Edits to an antibody Fv designed against a bacterial CaMKII association-domain protein

Target sequence: MKKTFIALALFSVAAGAQASDTSCQSVTENEITSLFQQWNKGLKAKDPELMADFYAEDAVLLPTLSNEMRTNHAEIADYFSYFLKKGPQGEINERVVVLGCNKATDTGIYTFSFADGSKAQARYTYVYRFADNKWLISHHHSSVMPE

Starting Fv, heavy and light variable domains: VH: QVQLQESGPGLVAPSQSLSITCTVSGFSLTGYNVNWVRQPPGKGLEWLGMIRRRYATKYNSALKSRLSISKDNSKSQVFLKMNSLHTDDTARYYCARDFAIALDYWGQGTTVTVSS VL: DIVLTQSPASLSASVGETVTITCRASGNIDDLLAWYQQKQGKSPQLLVYYTDDLEDGVPSRFSGSGSGTQYSLKINSLQPDDFGSYYCQHQKKPTTFGGGTKLEIK

Backbone model:
Amino acid sequence: MKKTFIALALFSVAAGAQASDTSCQSVTENEITSLFQQWNKGLKAKDPELMADFYAEDAVLLPTLSNEMRTNHAEIADYFSYFLKKGPQGEINERVVVLGCNKATDTGIYTFSFADGSKAQARYTYVYRFADNKWLISHHHSSVMPE
Amino acid sequence: QVQLQESGPGLVAPSQSLSITCTVSGFSLTGYNVNWVRQPPGKGLEWLGMIRRRYATKYNSALKSRLSISKDNSKSQVFLKMNSLHTDDTARYYCARDFAIALDYWGQGTTVTVSS
Amino acid sequence: DIVLTQSPASLSASVGETVTITCRASGNIDDLLAWYQQKQGKSPQLLVYYTDDLEDGVPSRFSGSGSGTQYSLKINSLQPDDFGSYYCQHQKKPTTFGGGTKLEIK
Repeated sequence: MKKTFIALALFSVAAGAQASDTSCQSVTENEITSLFQQWNKGLKAKDPELMADFYAEDAVLLPTLSNEMRTNHAEIADYFSYFLKKGPQGEINERVVVLGCNKATDTGIYTFSFADGSKAQARYTYVYRFADNKWLISHHHSSVMPE
Repeated sequence: QVQLQESGPGLVAPSQSLSITCTVSGFSLTGYNVNWVRQPPGKGLEWLGMIRRRYATKYNSALKSRLSISKDNSKSQVFLKMNSLHTDDTARYYCARDFAIALDYWGQGTTVTVSS
Repeated sequence: DIVLTQSPASLSASVGETVTITCRASGNIDDLLAWYQQKQGKSPQLLVYYTDDLEDGVPSRFSGSGSGTQYSLKINSLQPDDFGSYYCQHQKKPTTFGGGTKLEIK
């Protein structure tokens, strides 16, 4: 994972907010889009625990290939134990990135190619959260394209 | 700031056990994996094993029977234990942080000499 | 276990030269390769991961490339600070390191 910093510490105590010693991590669109690339390269390890480590402890995964939400590390690793057997590799077809304070959304359309030669195109949303000096997936939704 | 610091016994007799503690700061052990790597004098790096943030361990296959890695998240400490030492275990021992990529932060290392 | 063979084992070069260090894997490692620099008496430092992704703060004169079983680290326009030992490591678990390449000033 590329480490996205220098931290931009925007401490604003003016204006009556209980603001905060919270600082917003300065980040570029390229730094956010690189997170997908790292996740995608990680698929090659065929390691469900590695893939689950990209997700926050309280992350929610709504995967295309399962009817069940995955809401903790073990459930996310379980999903990848099946998905990785297919030999997936992803490619972004269309993308919109929205940057926020210690949050980012990467949403669009991607296509997975599988080891058996098949492909699946889907709509995706990754929501990222910056905590503990790293970006983690807090929400990942993937759904089939309509017919 | 991210820091890792190894603390070990320095000198150990053959056939004894080695215990090394890695104390970390600037990050939580609930969020990162930790690896152990050693380097004999004048030689290359040898990976020993790792503990994942959720406690799963992996070990170098040649050393697996002698190694144990554990941690205490509340104390920010990771522990390496190696049994049945012999002089070839003389090395500088490092702990290093890992999160889904490679070993991005390393401790300064601690030298362990196995000698009678 | 996958064995990584680095070549050359040692290399002499002058400041300003371009050098390439190679790492060959005994089996396909799917582009999951990292490179480390270790200066004498110091801990290793990560340079490159996932074959060609540069660690933050590493100068752009360092670059990684490769696929399958063959990988390279290229250092353009060597600086005095670049001399030391270089290690490759595959990123699958359990992992292994290459034997190292010592880069010395000519």

The site on this calcium/calmodulin-dependent protein kinase II (CaMKII) association-domain protein comprised helix and loop residues from Gln38 to Glu57, nearby Glu31 and His73, and a strand-and-loop segment from Ala131 to Leu136. All structures and binding effects below were predicted by computation, and none was measured. Each mutant was compared with the parent, meaning the best design up to that point. Numbering is sequential along each chain and follows no antibody scheme.

(1) Light Asp53Val, in CDR-L2, sharply decreased predicted affinity. Asp53 had joined light Asp52 in forming salt bridges to target Lys41. The mutant could not be placed reliably on the target, probably because valine supplied no charge to pair with the lysine. The parent was kept.

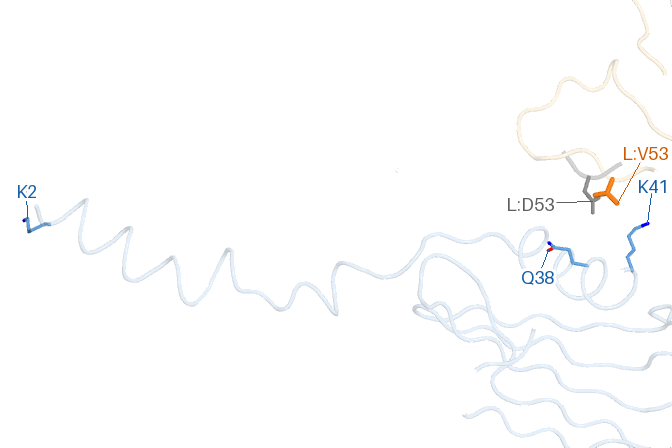
Light Asp53Val near target Gln38 and Lys41, with the old side chain gray, the new one orange and target residues blue. Here and below, any dashes link polar atoms that lie close in one sampled model; the discussion ignores those that don't recur across predictions.

(2) Heavy Phe99Ser (CDR-H3) with light Tyr49Phe (framework) produced a large decrease in predicted affinity. Phe99 had rested against target Asp53, Lys134 and Leu136, and Tyr49 against target Gln38. Losing a whole ring seemed more disruptive than losing a hydroxyl, but the edits were not separated and the modelled complex was uncertain. Both were discarded.

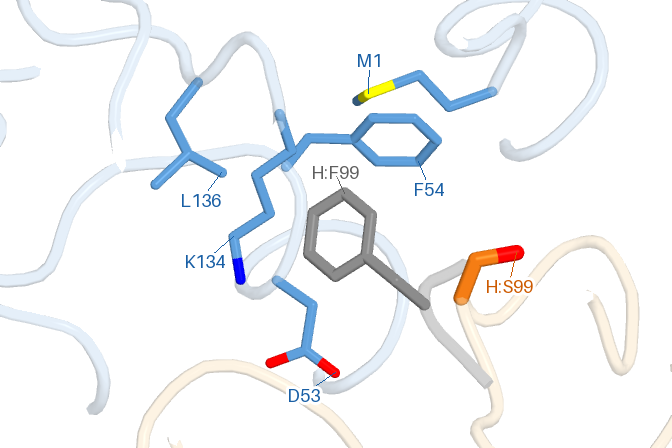
Heavy Phe99Ser, superimposed on the parent's pose, near target Asp53, Phe54, Lys134 and Leu136.

(3) With light Asp30Phe and Asp31Leu in CDR-L1, predicted affinity decreased steeply. Asp30 had lain against target Lys44, and Asp31 had formed a salt bridge with it. No dependable binding mode emerged, suggesting that two hydrophobic side chains suited this lysine poorly. The aspartates stayed.

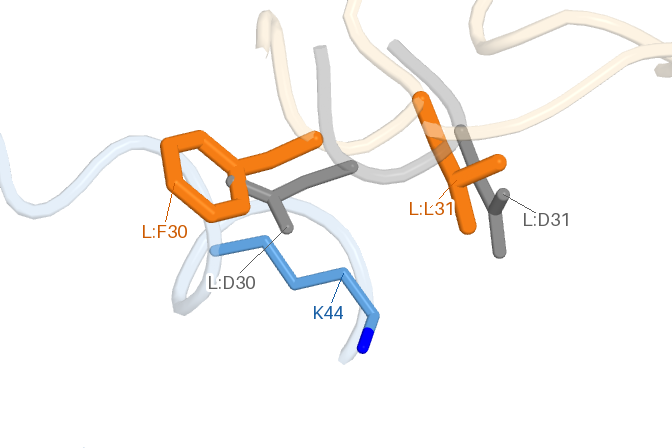
Light Asp30Phe and Asp31Leu beside target Lys44.

(4) Heavy Phe99Arg and Ile101Arg, combined with light Lys92Ser, greatly decreased predicted affinity. Of the three original residues, only Phe99 had made substantial contact; Ile101 had grazed target Gln38, and Lys92 target Lys44. Two new positive charges in CDR-H3 may have been unfavorable near target Lys134, although the mutant's position was too uncertain to tell. None of the edits was retained.

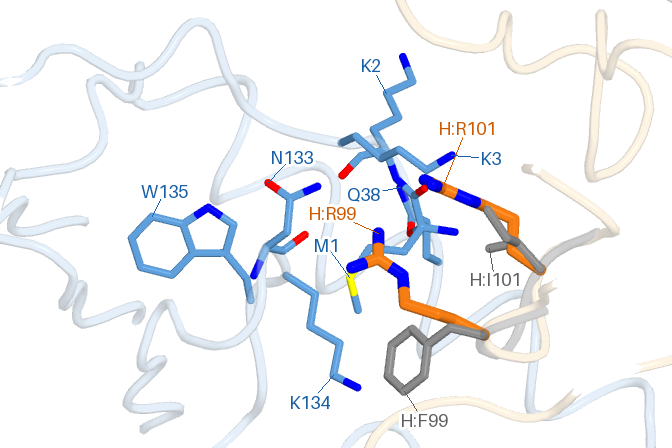
Heavy Phe99Arg and Ile101Arg, superimposed on the parent's pose, with target residues including Gln38, Asn133, Lys134 and Trp135.

(5) Heavy Arg54Ser and Phe99Arg together also caused a large decrease in predicted affinity. In CDR-H2, Arg54 had formed a salt bridge with target Glu57 and had both hydrogen-bonded to and leaned on target His73. The mutant lacked this side chain as well as the Phe99 ring, and gave no reliable complex. Either loss could have been responsible, and the parent stood.

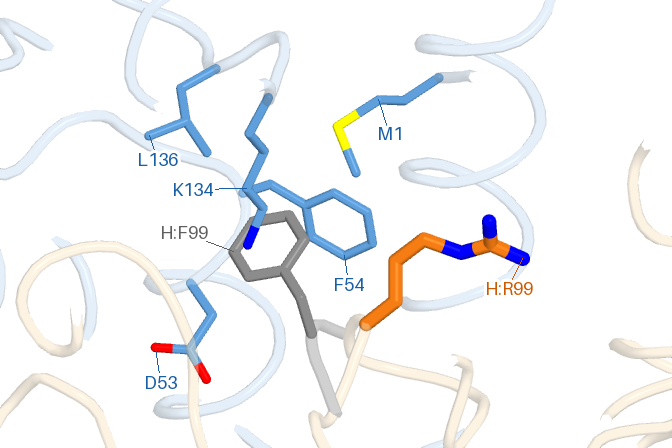
Heavy Phe99Arg near target Asp53, Phe54, Lys134 and Leu136.

(6) Heavy Arg54Ser with light Gln91Leu and Lys93Thr greatly increased predicted affinity. Ser54 gave up the arginine's bonds and only brushed target Glu49 and His73. In CDR-L3, position 91 made no consistent contact before or after, while Thr93 just reached target Asp47. Heavy Phe99 also lost its contact with target Asp53. These changes did not explain the gain, but Arg54 appeared dispensable, pointing to Phe99Arg as the likelier problem in mutant 5. This mutant became the parent.

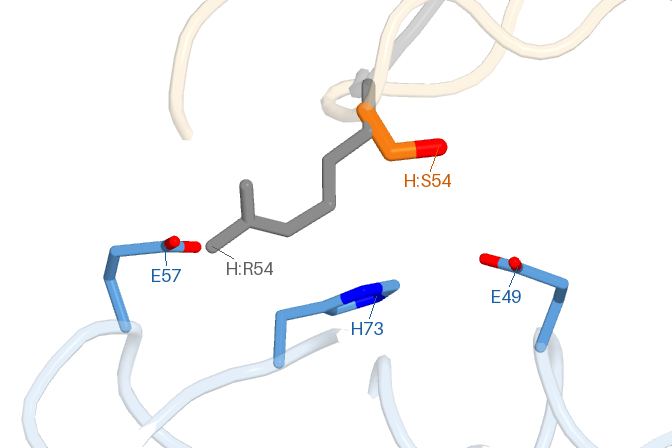
Heavy Arg54Ser near target Glu49, Glu57 and His73.

(7) Heavy Ile101Phe increased predicted affinity and was carried forward. Whereas isoleucine had scarcely reached target Gln38, the ring lay against target Asp47 and Leu50, and heavy Phe99 gained contact with target Phe54. The larger side chain plausibly covered more of this hydrophobic patch. Elsewhere, heavy Thr30 and Arg53 gained hydrogen bonds to target Glu57 and His73, respectively, while heavy Tyr32 lost its bond to the target Asp132 backbone and its contact with Lys134.

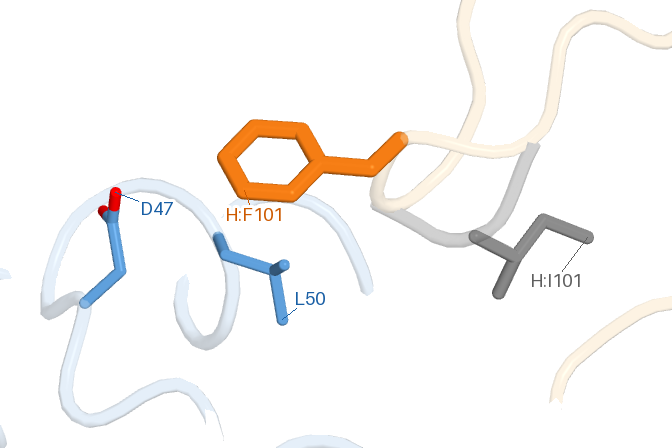
Heavy Ile101Phe near target Asp47 and Leu50, with the old binder superimposed on the new pose.

(8) Heavy Ala56Thr (CDR-H2) and light Lys92Ala (CDR-L3) gave an increase in predicted affinity, and both were kept. Thr56, like alanine, made only marginal contact with target Glu49. Ala92 no longer grazed target Lys44, and heavy Arg53 lost its bond to target His73. Removing a positive charge near Lys44 may have helped, but the contacts offered no clear explanation.

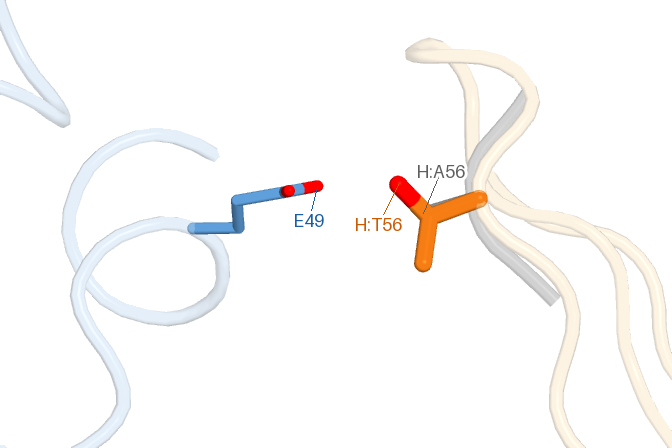
Heavy Ala56Thr beside target Glu49.

(9) Heavy Phe99Arg, now made alone, decreased predicted affinity by a wide margin. The ring had been seated against target Phe54, Lys134 and Leu136, whereas arginine found no stable partner. The binder shifted, and CDR-H1 lost its hydrogen bond to target Glu57 while gaining backbone bonds to Asp132 and Lys134. A cation probably suited neither the hydrophobic residues nor the neighboring lysine. Phe99 was retained.

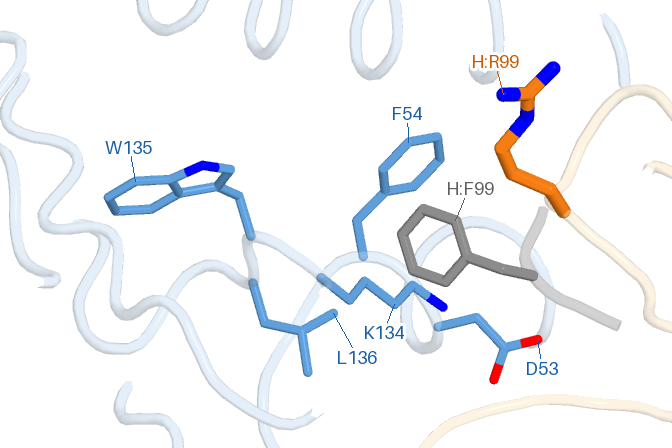
Heavy Phe99Arg among target Asp53, Phe54, Lys134, Trp135 and Leu136.

(10) For heavy Gly31Thr with Phe99Arg, predicted affinity again decreased sharply. In CDR-H1, Gly31 had been just within reach of target Glu57; Thr31 hydrogen-bonded to target Asp132 and pressed against it and Lys134. Arg99 again lacked a steady contact, and the binder moved. The added polar contacts apparently could not replace the ring, and the parent was unchanged.

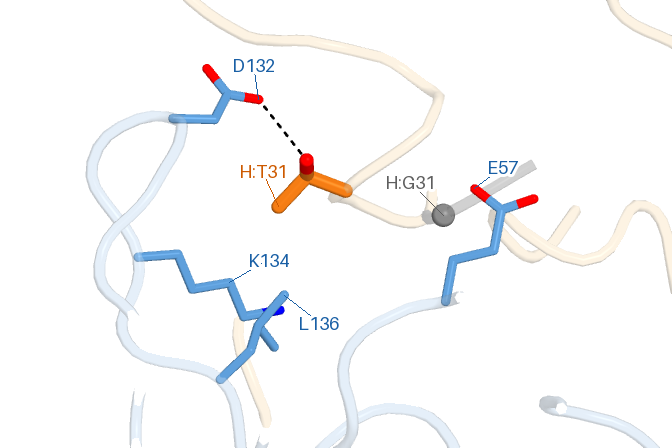
Heavy Gly31Thr near target Glu57, Asp132, Lys134 and Leu136.

(11) Heavy Asn33Pro and Asp104Glu increased predicted affinity, giving a new parent. In CDR-H1, Pro33 replaced a hydrogen bond to target Asp53 with close packing, and may have stiffened the loop. In CDR-H3, Glu104 preserved the aspartate's salt bridge and packing with target Lys134. Among other changes, heavy Tyr32 regained contact with Lys134, and heavy Thr56 hydrogen-bonded to target Glu49, which lost its salt bridge to heavy Arg52. Neither edit could be credited alone.

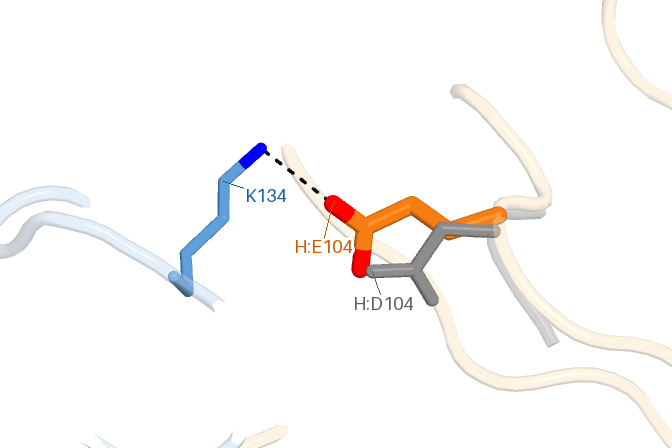
Heavy Asp104Glu beside target Lys134.

(12) Heavy Phe99Gln decreased predicted affinity and was not adopted. Glutamine stayed against target Lys134 and hydrogen-bonded to the target Asp53 backbone, but lost the ring's contacts with Phe54 and Leu136. Light Asp31 also gained a salt bridge to target Lys44. The penalty was milder than with arginine, consistent with both edits sacrificing hydrophobic contact and only arginine adding an unfavorable charge.

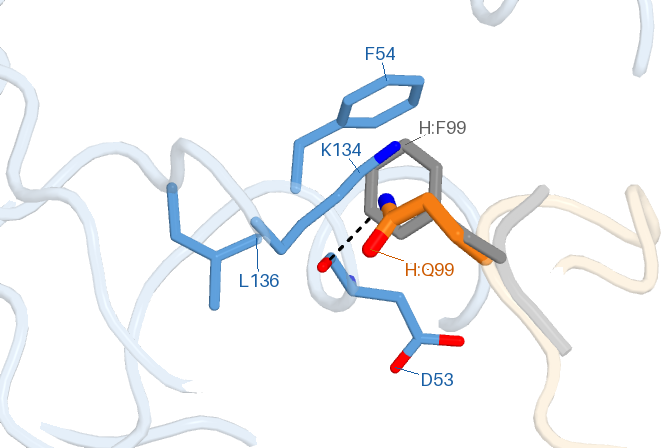
Heavy Phe99Gln near target Asp53, Phe54, Lys134 and Leu136.

(13) Light Pro94Ile left predicted affinity essentially unchanged. Neither residue at this CDR-L3 position consistently touched the target, which probably explained the tolerance. Contacts changed elsewhere, including new salt bridges to target Glu49 and Lys44, without net benefit. Pro94 was kept.

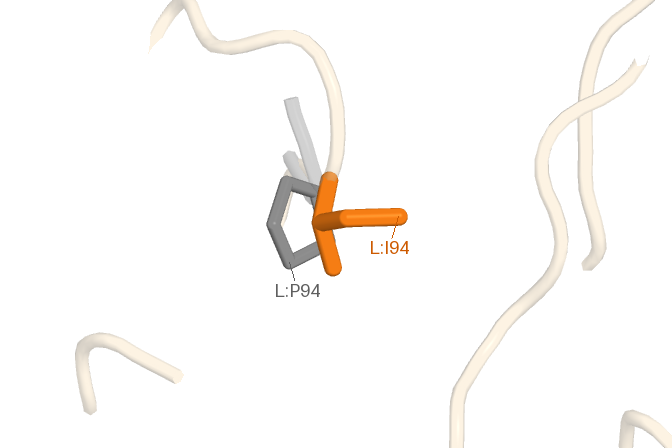
Light Pro94Ile, with no target residue close enough to be drawn.

(14) Light Leu32Glu (CDR-L1) with Tyr50Arg (CDR-L2) brought a large decrease in predicted affinity. Leu32 had nestled against target Lys44 and Ala45, and Tyr50 against Gln38 and Lys41. The mutant could not be positioned with confidence. Charged replacements may have spoiled the packing along this helix, and arginine may have repelled Lys41. Both edits were dropped.

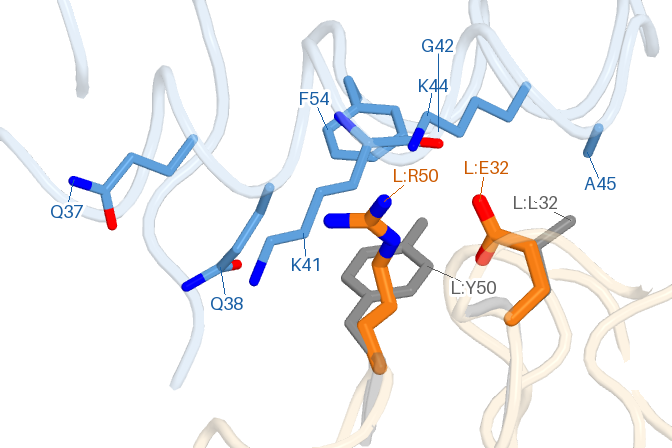
Light Leu32Glu and Tyr50Arg, superimposed on the parent's pose, near target Gln38, Lys41, Lys44 and Ala45.

Mutant 11 was the best design overall, with a confidently modelled interface and a large increase in predicted affinity over the start. It carried heavy Asn33Pro, Arg54Ser, Ala56Thr, Ile101Phe and Asp104Glu, and light Gln91Leu, Lys92Ala and Lys93Thr.

Final Fv: VH: QVQLQESGPGLVAPSQSLSITCTVSGFSLTGYPVNWVRQPPGKGLEWLGMIRRSYTTKYNSALKSRLSISKDNSKSQVFLKMNSLHTDDTARYYCARDFAFALEYWGQGTTVTVSS VL: DIVLTQSPASLSASVGETVTITCRASGNIDDLLAWYQQKQGKSPQLLVYYTDDLEDGVPSRFSGSGSGTQYSLKINSLQPDDFGSYYCQHLATPTTFGGGTKLEIK

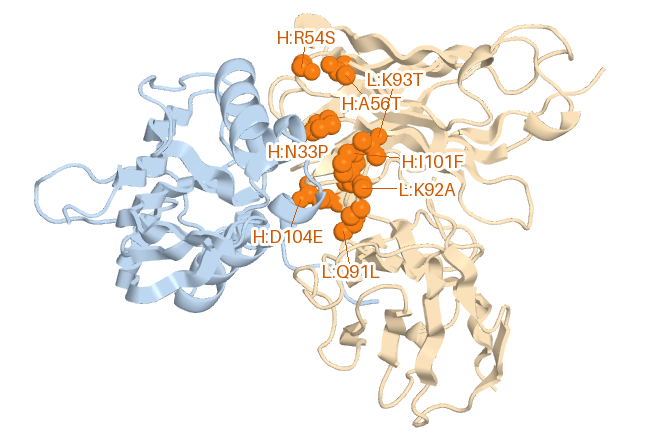
The final complex, with the target pale blue, the binder pale orange and side chains that differ from the start as orange spheres.

Overall, the predictions favored an aromatic CDR-H3 core, with phenylalanines at heavy 99 and 101 flanking Ala100 and together covering target Leu50, Phe54, Lys134 and Leu136. Around it they favored complementary charges: acids at light 52 and 53 for target Lys41, an acid at heavy 104 for Lys134, and arginines at heavy 52 and 53 for Asp47 and Asp53, although those arginines were never varied. Small hydroxyl side chains at heavy 54 and 56 suited target Glu49. Paired edits also supported keeping light Asp30 and Asp31 near target Lys44, and light Leu32 and Tyr50 against the same helix. The clearest changes to avoid were polar or positive side chains at heavy 99 and loss of the acid at light 53, while extra hydrogen bonds did not appear to make up for lost hydrophobic packing.